# Side-chain changes in a minibinder against a Brevibacillus F5/8 type C domain-containing protein

Target, an F5/8 type C domain-containing protein from Brevibacillus: MKKVLLTLSALAVSMAGTPAAFAESQAAVKSEAKSEANYQAQATNYSFSAGLGEPQPGPNDTFNYQFWVTSPSQINVVATQKSTKTPVIGYHIMTSTDGGKTWVSAGVDGASFTGNSTVTYAPKQTLQPGYYMFLLKNNGSRYTSVDGTISVIPLP

Starting binder, 68 residues: MIIVMFFLYEDGGELKIRQLDLNDEEYEAMIKILDEEGVEYAMNNVKVTKEGLERIIERFEKWLEENQ

Predicted complex (target, then binder):
Amino acid sequence: MKKVLLTLSALAVSMAGTPAAFAESQAAVKSEAKSEANYQAQATNYSFSAGLGEPQPGPNDTFNYQFWVTSPSQINVVATQKSTKTPVIGYHIMTSTDGGKTWVSAGVDGASFTGNSTVTYAPKQTLQPGYYMFLLKNNGSRYTSVDGTISVIPLP
Amino acid sequence: MIIVMFFLYEDGGELKIRQLDLNDEEYEAMIKILDEEGVEYAMNNVKVTKEGLERIIERFEKWLEENQ
């Protein structure tokens, strides 16, 4: 399991904030300010597969996905939790205002889901434009796989 | 090659994360600091106290200055 971290770092940057895609979004935002009244913006969907290690003794028990939001949006995550014991997985939204150096609570409700099941994490709070991290944390007693889709859904 | 490390800590009861993007030499230096501080890590994730993180970052920044 060598250098998987580099792949995650590149994916996190390229998925949510690729320079070309982000630059086009910023330019579109400037030119679209007066024409967006009648359109429902399209959701962006990101599929993920996470293997979350036991919380004790090691720290390999988290997964994160970083993304930019360019207009007020809601987040919806549908995920399937699987473990040989009852999983307990925390779902959190963090934000950064210093270019991804530090991450703090986004003021968005977290959730904890227990059991081998498919769950929906859909906090009520709106994500304002900014840089965000979706974070999973294994609070159970066993390795847990979590597979799902993150949907960032712009508000009308 | 860039290796991304996440330092998870609590500050005033709130979860916070410090992210470092390290090249190979910086990563090796960081691992040495973590080993000397007795801090456990798994690949790119480190759980620390706020005070431990401050100490680790101070040592790492000193290393950066000395290796410019």
């Amino acid at each position: 399991m060598k250098k998987v971290l580099l792949t995650l770092s590149a994916l996190a940057v390229s998925m949510a904030g690729t320079p070309a895609a982000f630059a086009e979004s910023q330019a579109a935002v400037k030119s679209e300010a007066k024409s967006e009244a009648n359109y429902q913006a399209q959701a962006t969907n990101y599929s993920f597969s996470a293997g979350l290690g036991e919380p004790q003794p090691g720290p390999n028990d988290t997964f994160n996905y970083q993304f930019w939001v360019t207009s007020p949006s809601q987040i919806n995550v549908v995920a399937t939790q699987k473990s040989t014991k009852t999983p307990v997985i925390g779902y959190h939204i963090m934000t950064s205002t210093d270019g991804g150096k530090t991450w703090v609570s986004a003021g968005v409700d977290g959730a904890s889901f227990t059991g081998n099941s498919t769950v929906t994490y859909a906090p009520k709070q709106t994500l304002q434009p900014g840089y965000y991290m979706f974070l999973l944390k294994n609070n159970g007693s066993r390795y847990t796989s979590v597979d799902g889709t993150i949907s960032v859904i712009p508000l009308p | 090659m860039i290796i991304v490390m996440f330092f998870l800590y609590e500050d005033g009861g709130e979860l916070k994360i410090r992210q470092l993007d390290l090249n190979d030499e910086e990563y090796e230096a960081m691992i040495k600091i973590l080993d000397e501080e007795g801090v456990e890590y798994a690949m790119n994730n480190v759980k620390v106290t706020k005070e431990g993180l401050e100490r680790i970052i101070e040592r790492f920044e000193k290393w950066l200055e000395e290796n410019q």

The site comprised target strands bearing Asn64, Gln66, Trp103, Met133 and Leu135, together with the loop from Pro55 to Asp61 and the turn at Gly100 and Lys101. The binder's second strand made backbone hydrogen bonds to target Trp103 and Lys101, its first strand lay alongside, and the loop leading into its third strand approached target Pro59 and Asn60.

All structures and effects on binding described here were computed, and none has been tested by experiment. Each variant was made from, and compared with, the reference: the best design up to that point, initially the starting binder.

## The first strand and the binder loops

V4F with F6E was expected to reduce affinity. In the binder's first strand, Phe6 had rested against target Asn64 and Met133, while Val4 only grazed target Ser9. The variant could not be placed reliably on the target. A carboxylate is a poor partner for methionine, although the added bulk at position 4 may also have contributed.

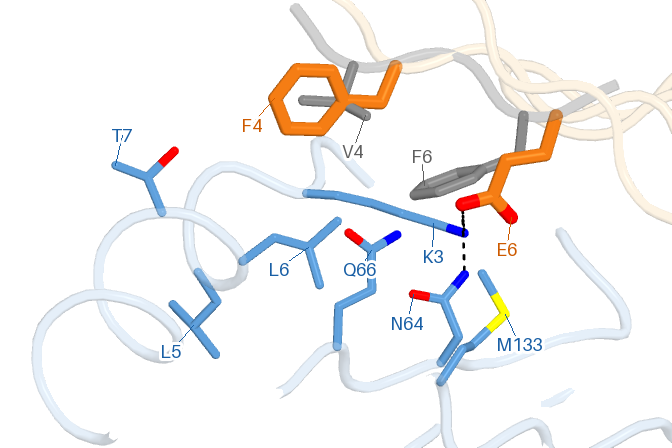
F6E and V4F near target Leu5, Asn64, Gln66 and Met133, with old side chains in gray, new ones in orange and target residues in blue. Dashes in these pictures mark polar contacts in a single prediction; the description keeps to bonds found in a majority of the models.

N44Y also underperformed in silico. Asn44, in the binder loop before the third strand, had made only glancing contact with target Leu5, and the tyrosine variant had no dependable binding position. So light a contact did not explain the loss; the loop may have accommodated a small polar residue better than a ring.

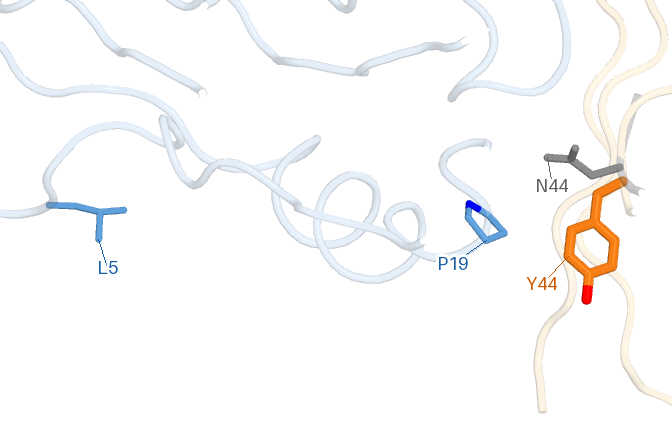
N44Y with target Leu5 and Pro19.

## The strands facing target Trp103 and Met133

The calculation strongly disfavored I2A with L15T. Binder Ile2 had no consistent target contact, but Leu15, in the second strand, skimmed target Met94, Trp103, Val104, Ser105 and Leu135. The variant's placement was uncertain. Both changes removed hydrophobic bulk, which could have weakened the binder's fold or its cover of this largely nonpolar patch.

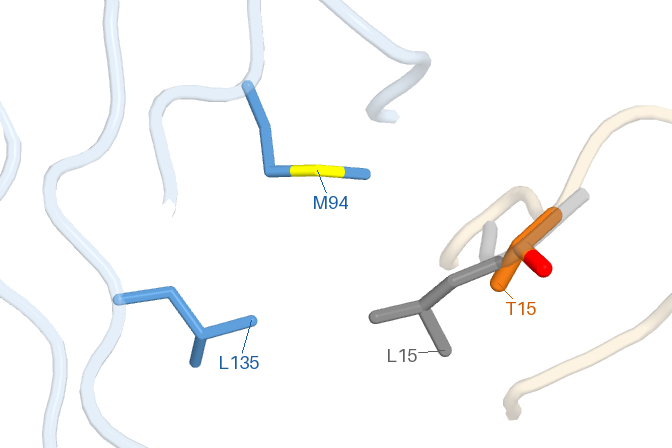
L15T with target Met94 and Leu135.

I17N was expected to reduce affinity sharply. Binder Ile17 had paired its backbone with target Trp103 while its side chain nestled against Trp103, Met133 and Leu135. With asparagine, no convincing complex emerged. Isoleucine suits both a strand and a greasy surface, whereas a polar amide would probably have shed water there without finding replacement partners.

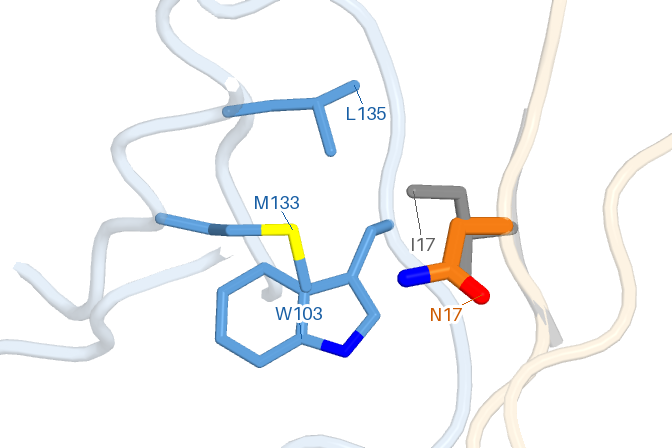
I17N laid onto the reference pose, with target Trp103, Met133 and Leu135.

L8P with Q19H underperformed by a wide margin. Binder Leu8 had just reached target Thr62. Binder Gln19 had hydrogen-bonded to target Gln66 and Trp103, leaned on Gly100 and Lys101, and paired its backbone with Lys101. The new binding geometry was unresolved. Proline tends to disrupt strands, and histidine holds its polar atoms differently from glutamine, so either could have been responsible.

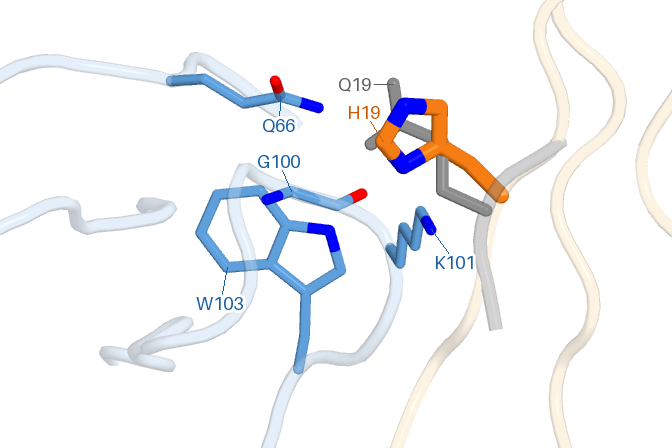
Q19H laid onto the reference pose, with target Gln66, Gly100, Lys101 and Trp103.

F6K was disfavored by the calculation. The binder lost the ring that had lain on target Asn64 and Met133, and the lysine variant had no well-defined position. This isolated change, read alongside the earlier glutamate variant, suggested that a charge of either sign was a poor substitute for the nonpolar ring.

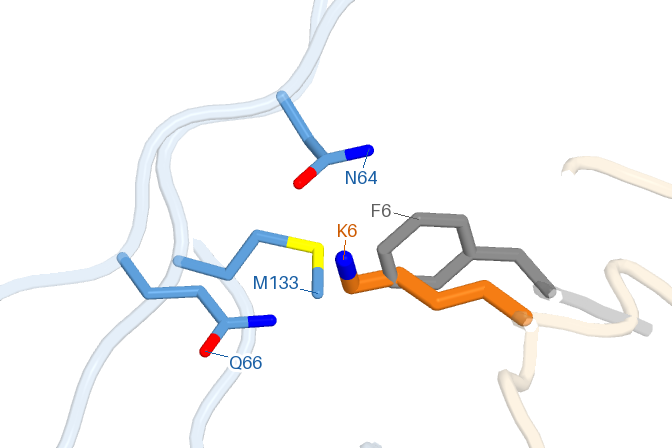
F6K with target Asn64, Gln66 and Met133.

## The binder loop near target Asn60

M43P was expected to enhance affinity greatly and became the reference. Binder Met43 had leaned on target Leu5, whereas the proline kept no regular contact. The binder shifted: its Asn45 gained a hydrogen bond to target Asp61, and its Lys47 left target Pro59 but retained a salt bridge to Asp61. Because proline restricts the backbone, the benefit plausibly came from shaping the loop and positioning its neighbors.

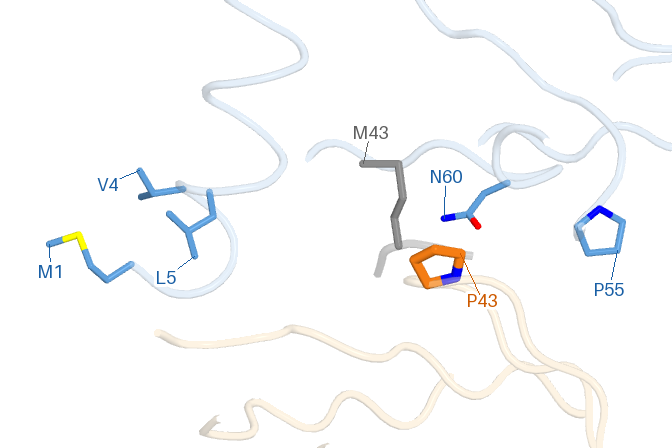
M43P with target Met1, Val4, Leu5, Pro55 and Asn60.

## The first and second strands

F6W with K16Q fell far below the new reference in silico. Binder Phe6 had covered target Asn64 and Met133, and Lys16 had lain against target Val104. No trustworthy arrangement was found for the variant. Tryptophan may have been too large, or glutamine may have lacked the lysine's long aliphatic stem; the pair did not separate these possibilities.

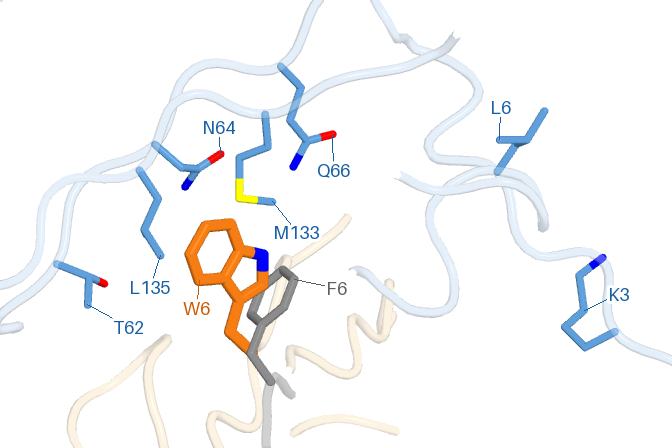
F6W with surrounding target residues, including Thr62, Asn64, Gln66, Met133 and Leu135.

E14D with Q19N was heavily disfavored. Each change shortened a side chain in the binder's second strand by one methylene, and the resulting complex was poorly defined. Glu14 had only brushed target Ser105, but Gln19 had hydrogen-bonded to target Gln66 and Trp103. A shorter reach at position 19 was a plausible cause, though it was not isolated.

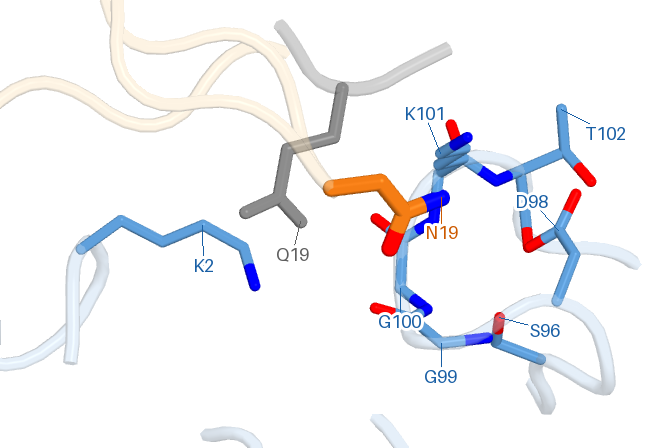
Q19N laid onto the reference pose, with target residues including Asp98, Gly100, Lys101 and Thr102.

## The first helix

D24E underperformed the reference in silico. Neither aspartate nor glutamate at this position in the binder's first helix had a lasting contact with the target, yet the binder's placement changed. The charge was preserved, and the contacts offered no explanation.

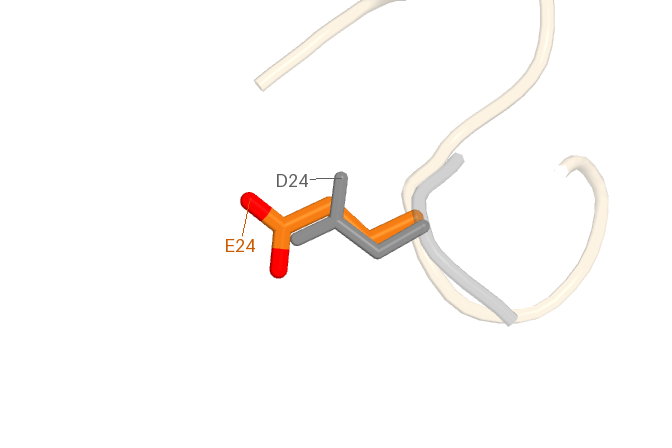
D24E, with no target residue close enough to be drawn.

## The strands and their polar partners

L8T with K16E was expected to reduce affinity substantially. Binder Leu8 had been in light contact with target Thr62, and Lys16 had packed against target Val104. The model could not settle on a placement for the variant. It had less nonpolar surface at both positions and a reversed charge at 16, any of which might have mattered.

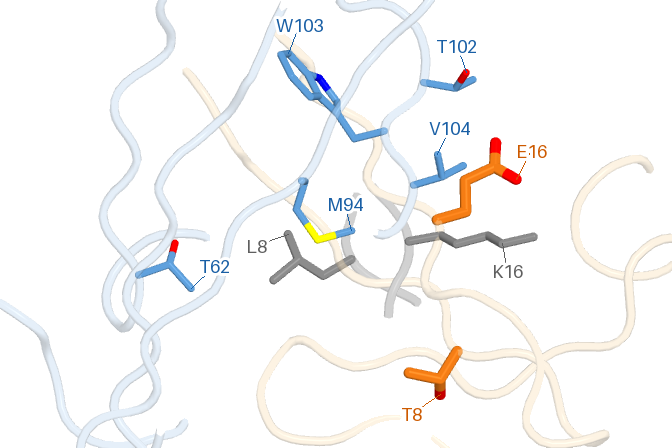
K16E and L8T with target Thr62, Met94, Thr102, Trp103 and Val104.

The calculation strongly disfavored R18D with K47F. Binder Arg18 had only grazed target Lys101 and Thr102, whereas Lys47, in the third strand, had formed the salt bridge to target Asp61. The variant's docking was unreliable. Phenylalanine cannot pair with a carboxylate, but aspartate is also a poor strand former, so the loss could not be assigned to the salt bridge alone.

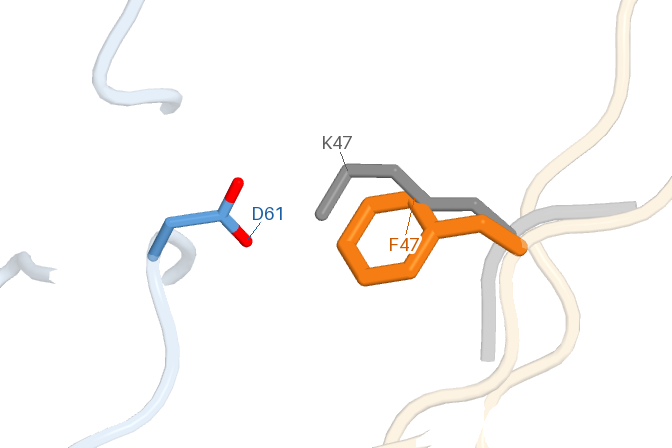
K47F laid onto the reference pose, with target Asp61.

I17Q with N45Y underperformed badly in silico. The changes replaced binder Ile17, which had sat on target Trp103, Met133 and Leu135, and binder Asn45, which had hydrogen-bonded to target Asp61. No credible binding mode remained. The result agreed with I17N in suggesting that an amide did not suit the hydrophobic patch, although the tyrosine could have added to the penalty.

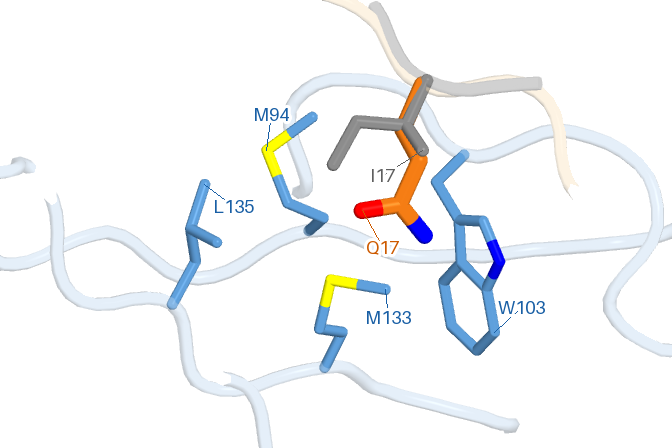
I17Q laid onto the reference pose, with target Met94, Trp103, Met133 and Leu135.

For Q19L, the expectation was a large drop in affinity. Leucine is close to glutamine in size but cannot make the side-chain hydrogen bonds that binder Gln19 had offered to target Gln66 and Trp103. The complex became uncertain. Together with the histidine and asparagine variants, this single change suggested that the position needed both polarity and glutamine's particular reach.

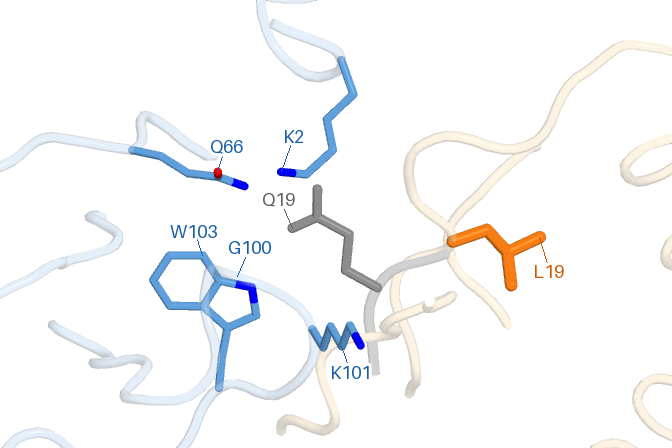
Q19L laid onto the reference pose, with target Lys2, Gln66, Gly100, Lys101 and Trp103.

## The turn before the first helix

N23T left the predicted affinity essentially unchanged and was not carried forward. Neither side chain at this binder loop position engaged the target consistently, although the binder moved. Exchanging one small polar residue for another appeared to matter little here.

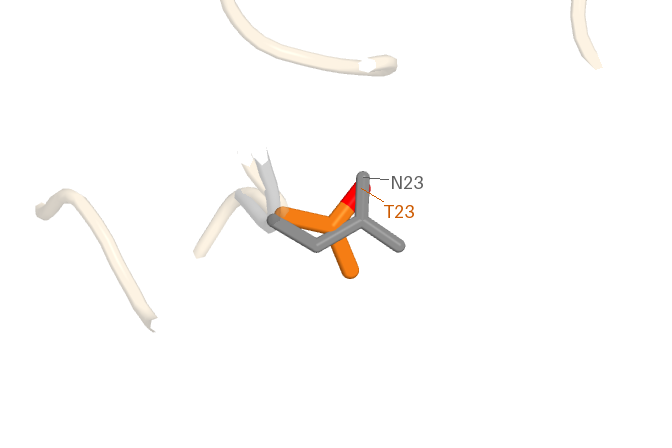
N23T with the old binder laid onto the new pose and no target residue close enough to be drawn.

## The region around target Pro59 and Thr62

E14M with A42P was strongly disfavored by the calculation. Binder Met14 brushed target Ser105 just as Glu14 had. Binder Ala42 had lightly touched target Asn60, whereas Pro42 packed against target Gly58 and Pro59 in a shifted complex. The added packing did not account for the outcome. Consecutive prolines may have overconstrained the loop, but an effect of the methionine could not be excluded.

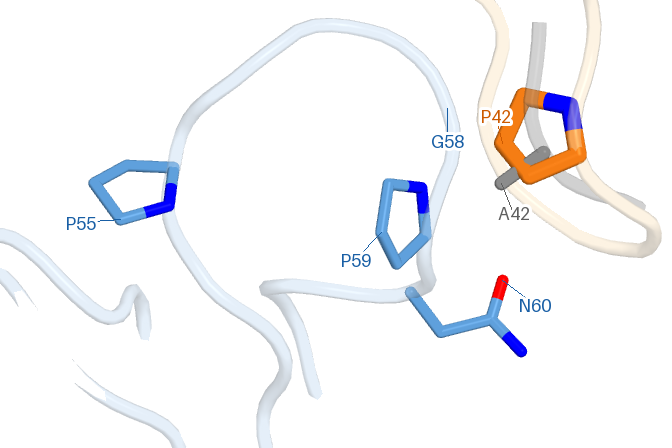
A42P with target Pro55, Gly58, Pro59 and Asn60.

L8F with V48T far outperformed the reference in silico, and both changes were carried forward. Binder Leu8 had scarcely reached target Thr62, whereas Phe8 packed against both Thr62 and Leu135. Binder position 48 had no persistent target contact with either side chain. In the binder loop, Ala42 gained packing on target Gln56, Pro43 gained packing on target Pro59, and Asn44 gained a hydrogen bond to target Asn60. The larger ring probably filled space at the edge of the hydrophobic patch, but the threonine may have helped indirectly, and neither change was tested alone.

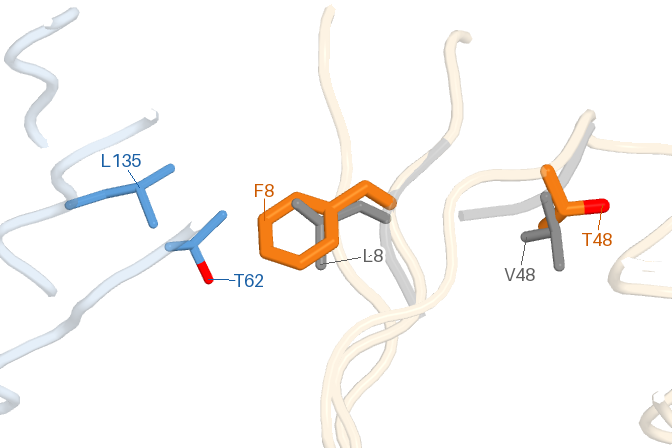
L8F and V48T with target Thr62 and Leu135.

P43Y with N44F was expected to reduce affinity severely. Binder Pro43 had packed on target Pro59 and Asn60, and Asn44 had held Asn60 through packing and both backbone and side-chain hydrogen bonds. Neither aromatic replacement maintained contact. As the binder shifted, its Phe8 left target Leu135, Ala42 left target Gln56, and Asn45 lost its backbone hydrogen bond to target Asn60. These wider losses suggested that the loop's shape helped position the rest of the interface.

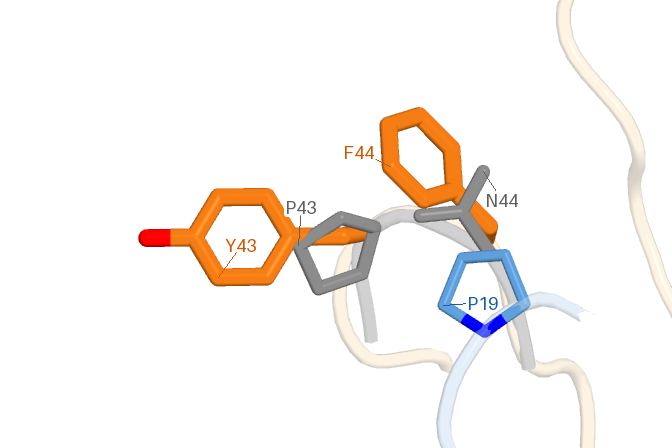
P43Y and N44F with the old binder laid onto the new pose, near target Pro19.

## The resulting interface

The best design carried L8F, M43P and V48T. It far outperformed the starting binder in silico, and its interface was predicted with confidence.

Final binder: MIIVMFFFYEDGGELKIRQLDLNDEEYEAMIKILDEEGVEYAPNNVKTTKEGLERIIERFEKWLEENQ

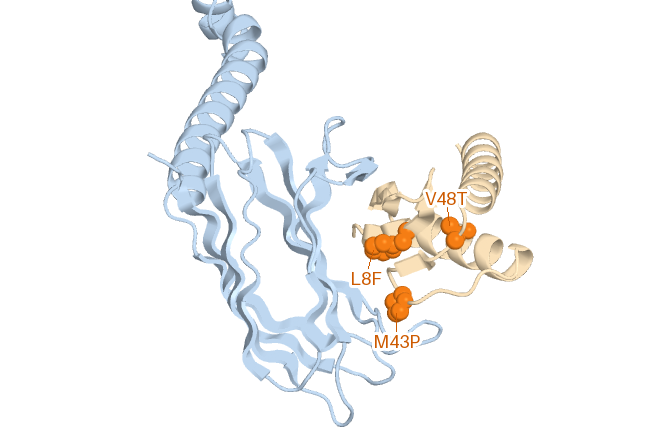
The whole final complex, with the target in pale blue, the binder in pale orange and side chains that differ from the start as orange spheres.

On the target's strands, the predictions favored nonpolar cover beside a paired binder strand. Binder Ile17 lay on target Met94, Trp103 and Met133, Phe6 on Asn64 and Met133, and Phe8 on Thr62 and Leu135. Binder Leu15 and the stem of Lys16 extended that cover to target Met94 and Val104. At the patch's edge, glutamine was favored at binder position 19, where it reached target Gln66 and Trp103 and paired its backbone with Lys101.

At the target loop from Gln56 to Asp61, the predictions favored compact residues and polar partners. Binder Ala42 and Pro43 supplied close packing, Asn44 hydrogen-bonded to target Asn60, and Asn45 to Gln56, Asn60, Asp61 and Thr62. Binder Lys47 supplied a positive charge for target Asp61.

The clearest things to avoid, judged from single changes, were lysine at binder position 6, a polar amide at 17, a nonpolar side chain at 19, tyrosine at 44 and, for no evident reason, glutamate at 24. Paired changes also cautioned, less conclusively, against shrinking positions 8 and 15, replacing Lys16 or Lys47, and adding a second proline or aromatic bulk to the loop.